Nanobody substitutions against a Ferrimonas DUF3630 protein

We start with a nanobody that rests against loops and strands of its target, a DUF3630 family protein from Ferrimonas, using all three CDRs and part of its framework. Every structure and binding effect here comes from computation rather than measurement.

The target sequence: MEPTVNALLLKLGRPQYSADRGQLLWPCPLTQEQAAEVAPQLMARLECQLGALEQGADRLFWPARFEDTVLGLQFEALCDSLWLEASDGALDGAETLAFLAAQVGAEHV

The starting nanobody: QLQLVESGGGLVQAGGSMRLSCAASRNIATLALGWHRQAPGKQRELVAKIFRGIPSYADSVKGRFTISRDNTKNTVYLQMNSLKVEDTAVYYCAAFDPETGESYWGQGTQVTVSS

Residues are numbered sequentially along each chain, not by an antibody scheme. The binder gathers around the target's loop residues L78 and C79: its A32 touches both, L46 lies against L78, and F51 against C79. Binder F96, in CDR3, covers the pair and also reaches target E76 and W83. Binder K49 leans on L78, hydrogen bonds to the backbone of A77 and forms a salt bridge with D80. At a second stretch of the target, framework residues H36 and W105 meet D58, W105 also meets A57, and binder S103 and the backbone of G101 hydrogen bond to R59.

Our first design, A32F/F96N, seems to hurt predicted binding. The nanobody can no longer be placed reliably, so we have no new contacts to read. A bulky ring may crowd target L78 and C79 where alanine fitted, and a small polar amide may be a poor stand-in for F96, but we cannot separate the two effects.

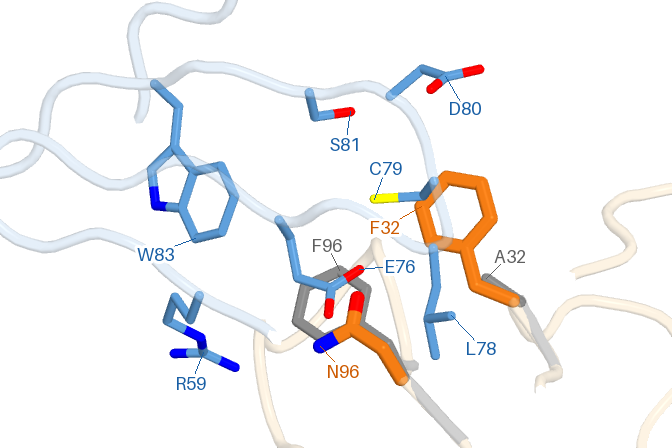
A32F/F96N is laid onto the earlier pose near target E76, L78, C79 and W83, with old side chains gray, new ones orange and target residues blue. Dashes in these pictures mark polar contacts in a single prediction; the text counts only contacts that most of the models share.

The A32P/F51Y variant looks, as modelled, like neither a better nor a worse binder than the start, which remains our working design. Proline touches target L78 and C79 as alanine did, and tyrosine lies against C79 as phenylalanine did. A compact side chain and an aromatic ring apparently go on doing the same jobs.

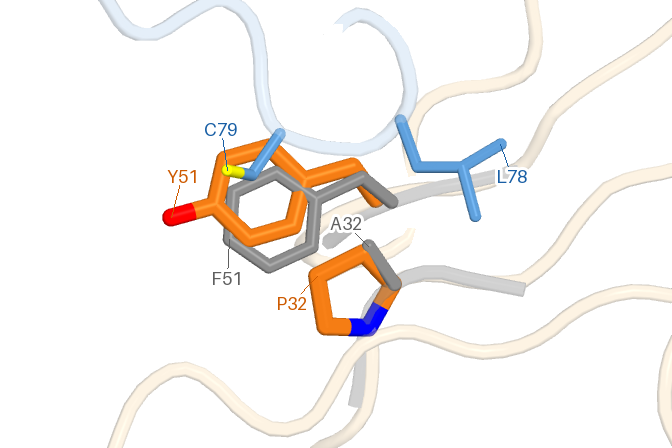
A32P/F51Y is shown beside target L78 and C79.

T30L/F51Y is predicted to be neutral for binding. Binder position 30 makes no lasting contact as either threonine or leucine, and the ring at 51 stays on target C79. Binder S103 loses its hydrogen bond to target R59, with no evident net cost.

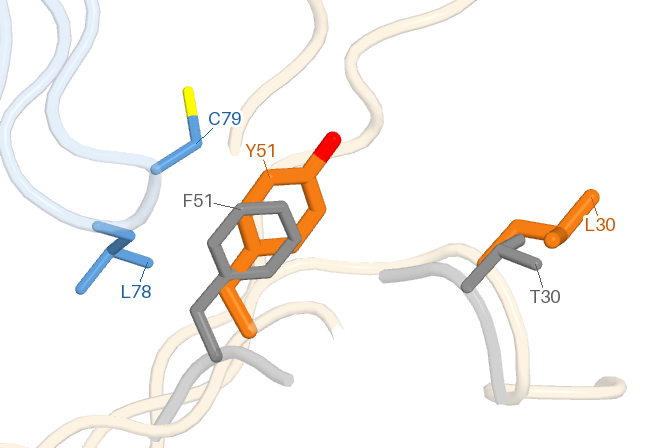
T30L/F51Y is shown with target L78 and C79.

With K49V/F51V, modelling suggests that the binder loses affinity. No dependable pose emerges. Valine is short and uncharged, so it cannot reproduce the lysine's salt bridge to target D80, and it offers C79 less surface than a ring. Either loss could matter.

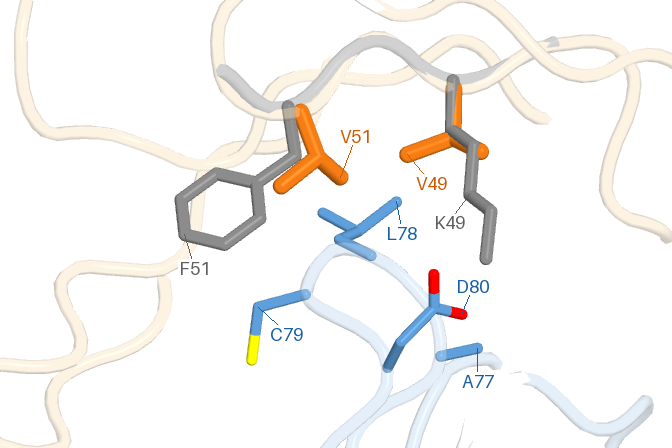
K49V/F51V is laid onto the earlier pose beside target A77, L78, C79 and D80.

Carrying P98M/G101Q, the modelled complex appears far more stable, and this becomes the working design. Proline 98 only grazed target R21, whereas the longer, flexible methionine reaches C79. Glutamine 101 keeps the backbone hydrogen bond to target R59 and adds a side chain that lies on W83 and hydrogen bonds to E85. Both substitutions gain contact, so both may contribute.

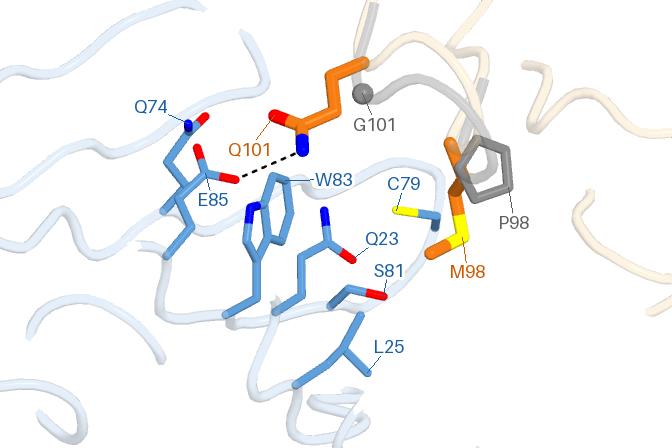
P98M/G101Q is shown among target Q23, C79, W83 and E85.

In this new binder, K49M/Q101S sharply reduces predicted binding. The model cannot settle on a placement. Methionine retains a long hydrocarbon stem but lacks the charge that paired with target D80, and serine is probably too short to span W83 and E85 as glutamine does.

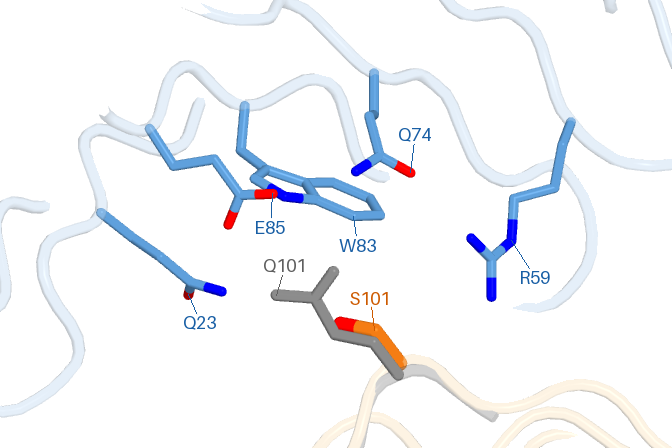
Q101S is laid onto the earlier pose near target R59, W83 and E85.

K49Y/F96Y seems to hurt predicted binding badly, and again the pose is uncertain. Tyrosine at 49 gives up the salt bridge to target D80, while at 96 it brings a hydroxyl into a site bounded by target R59, E76, L78, C79 and W83. There may be little room for it.

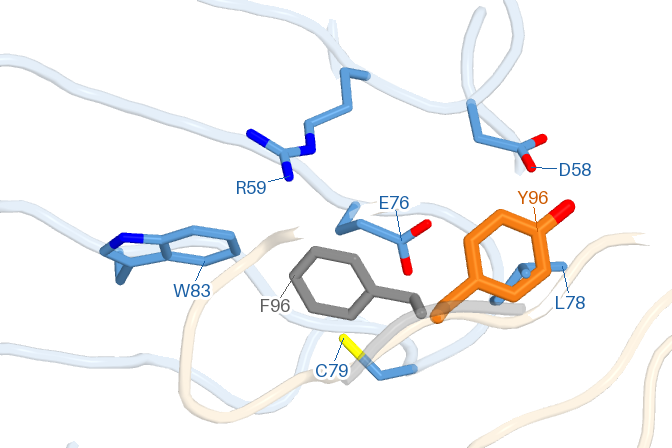
F96Y is laid onto the earlier pose among target R59, E76, L78, C79 and W83.

The F51R/F96Y variant looks like a far worse binder in the model. Arginine 51 stays against target C79 and adds a hydrogen bond to its backbone. Tyrosine 96 keeps target E76, L78 and C79 but loses R59 and W83, while binder H36 leaves D58 and A32 leaves C79. New hydrogen bonds form to target R21, Q23 and D58, but they apparently do not make up for the lost packing.

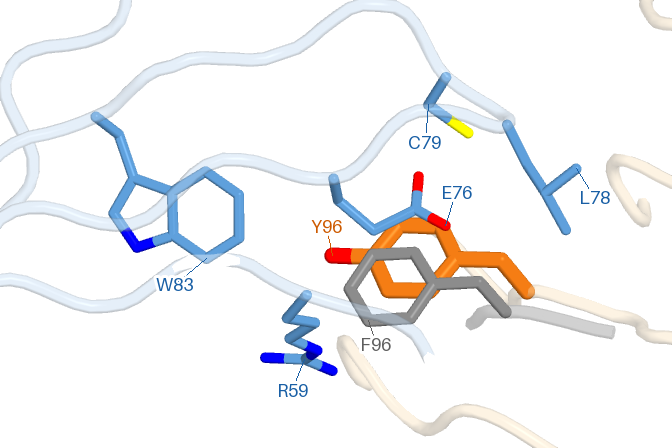
F96Y is shown with target R59, E76, L78, C79 and W83.

F96L/E102R is expected to be detrimental to binding. Leucine, smaller than phenylalanine, also loses target R59 and W83, and binder H36 and A32 shed the same contacts as before, despite new hydrogen bonds to target R21 and D58. Binder position 102 only brushes R59 with either charge. That points tentatively to the missing phenyl ring, although the charge reversal could contribute.

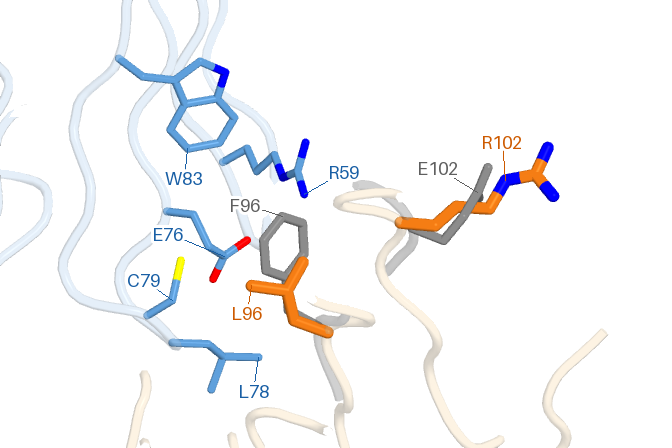
F96L/E102R is shown with target R59, E76, L78, C79 and W83.

With A32G/E99Y, modelling suggests a loss of affinity. Without its methyl group, binder position 32 hardly reaches target L78 and C79. Tyrosine 99 lies against target R21, which glutamate only grazed, but it removes a negative charge near that arginine. Binder H36 also loses a hydrogen bond to D58, and L46 comes off L78. Which change costs most is unclear.

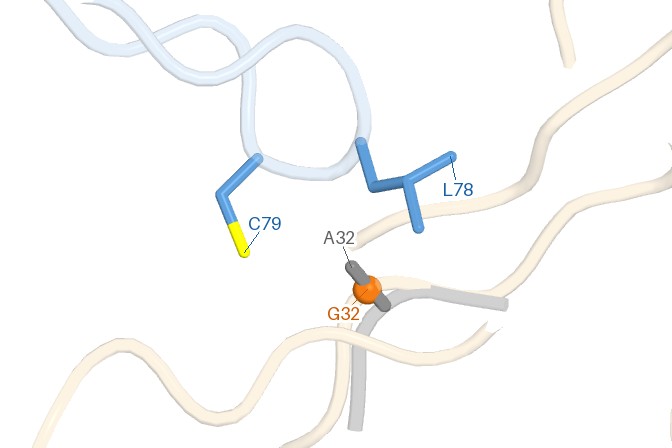
A32G is shown beside target L78 and C79.

Carrying M98P/Q101T, the computed complex appears less stable than the working design. The restored proline gives up methionine's contact with target C79 and finds no steady replacement. Threonine keeps the backbone bond to target R59 and still touches W83, but it loses the hydrogen bond to E85, presumably for lack of reach.

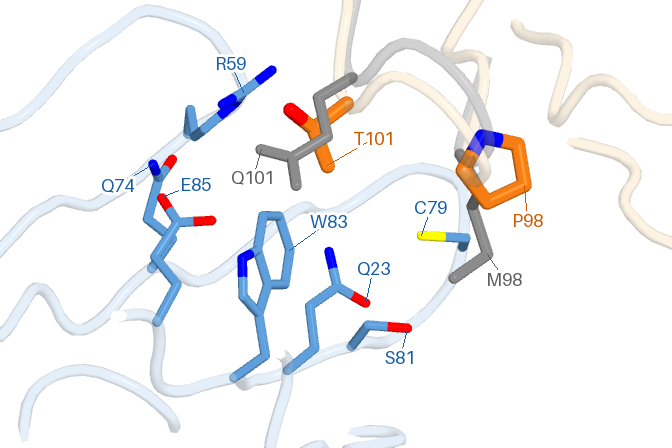
M98P/Q101T is shown with target R59, C79, W83 and E85.

In this binder, F51Y/Q101H greatly reduces predicted binding. The contacts do not explain it: tyrosine stays on target C79, and histidine keeps R59, W83 and E85 while adding Q23. Since F51Y appeared in neutral designs earlier, we might suspect that the rigid histidine ring fits less well than glutamine, but that is an inference.

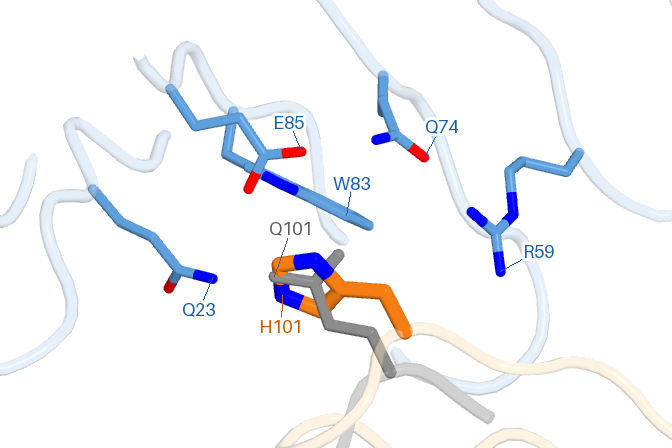
Q101H is shown among target Q23, R59, W83 and E85.

A32G/F51Y seems to help predicted binding, and it joins P98M/G101Q in the working design. Glycine only skims target L78 and C79, where alanine sat against them, tyrosine takes over the contact with C79, and binder H36 loses its hydrogen bond to D58. None of that accounts for a gain. In this pose binder M98 lies on target W83 and E99 forms a salt bridge with R21, so the loops may have resettled. Notice that each substitution has also appeared in a design that fared worse.

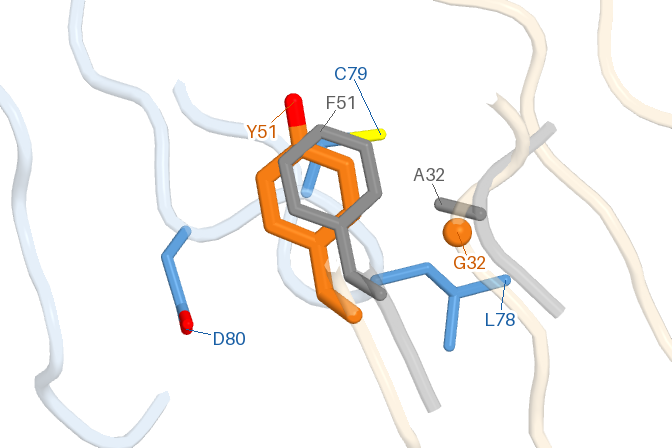
A32G/F51Y is shown beside target L78, C79 and D80.

M98P/Q101T, tried on this new background, is predicted to be detrimental. Proline touches target C79 where methionine lay on W83, and threonine again keeps R59 and W83 but misses E85. Binder R44 picks up target A57, but L46 leaves L78 and E99 loses its salt bridge to R21. The longer pair of side chains is thus favored on both backgrounds.

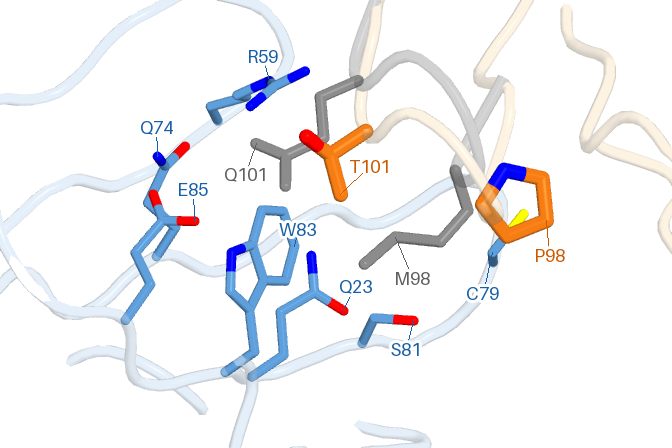
M98P/Q101T is shown near target R59, C79, W83 and E85.

With Y51K/A94G, modelling suggests a large loss of affinity, and no trustworthy pose is found. Lysine replaces the flat ring on target C79 with a flexible, charged chain. Binder A94 scarcely touched target L78, but a glycine there could loosen the base of CDR3.

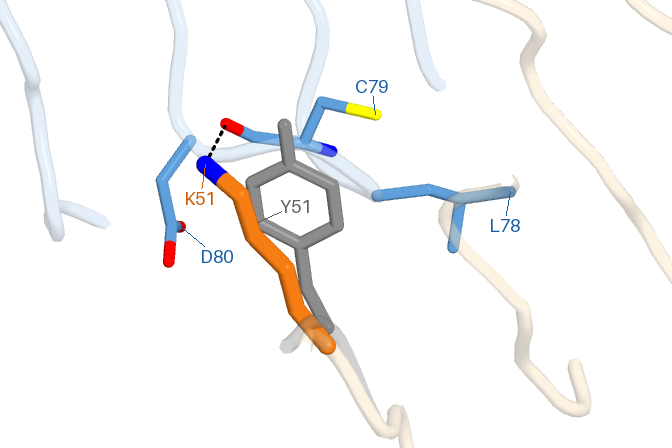
Y51K is laid onto the earlier pose beside target L78, C79 and D80.

Carrying I50L/E99V, the modelled complex appears less stable. Binder position 50 makes only glancing contact with target L78 either way. Valine at 99 cannot form glutamate's salt bridge with target R21, which seems the likelier cause, though an effect of the leucine within the nanobody is possible.

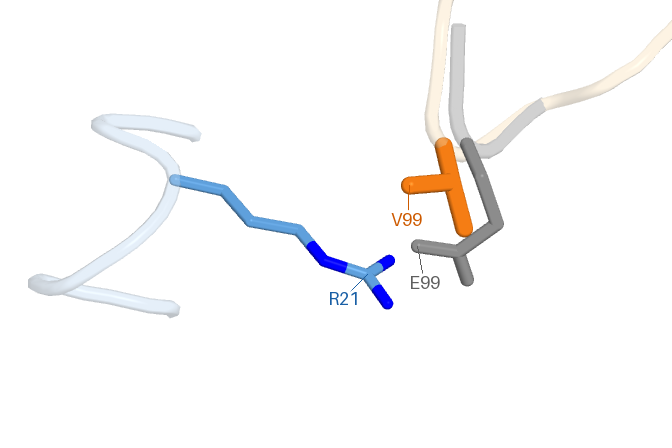
E99V is shown beside target R21.

The best design overall is therefore A32G/F51Y/P98M/G101Q. It is predicted to bind far better than the start, with moderate confidence in the modelled interface.

Its sequence: QLQLVESGGGLVQAGGSMRLSCAASRNIATLGLGWHRQAPGKQRELVAKIYRGIPSYADSVKGRFTISRDNTKNTVYLQMNSLKVEDTAVYYCAAFDMETQESYWGQGTQVTVSS

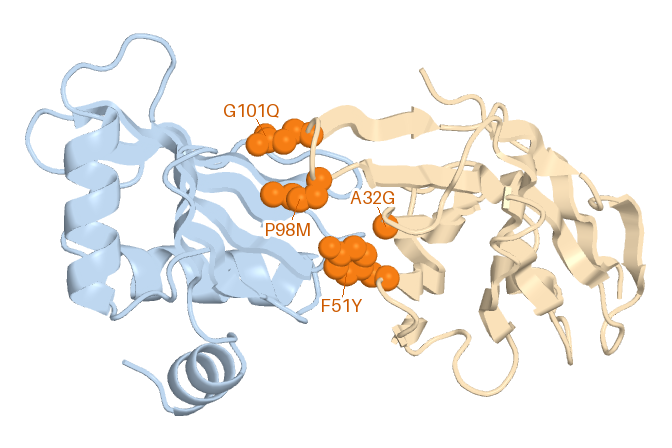
The whole final complex shows the target in pale blue and the binder in pale orange, with the side chains changed by A32G/F51Y/P98M/G101Q as orange spheres.

So what does this target want from a binder? Substitutions always came in pairs, so the lessons for single positions are inferred. The predictions favor nonpolar cover over target L78 and C79, from phenylalanine at binder position 96, leucine at 46 and an aromatic ring at 51. Binder position 32 does best when small, with glycine favored in combination with Y51.

Around that core, they favor complementary charges, with binder K49 facing target D80 and binder E99 facing target R21. In CDR3 they favor methionine at 98 together with glutamine at 101, side chains long enough to lie on target W83 and, for glutamine, to hydrogen bond to E85. The binder's H36 and W105 rest on target D58, though, like L46, they were never varied.

The predictions argue against replacing binder F96, even with tyrosine or leucine, against removing the charge at 49 or 99, against giving up the ring at 51, and against exchanging Q101 for a shorter side chain or histidine. They also caution against judging a design by its added hydrogen bonds, since several designs gain them and are still predicted to bind less well.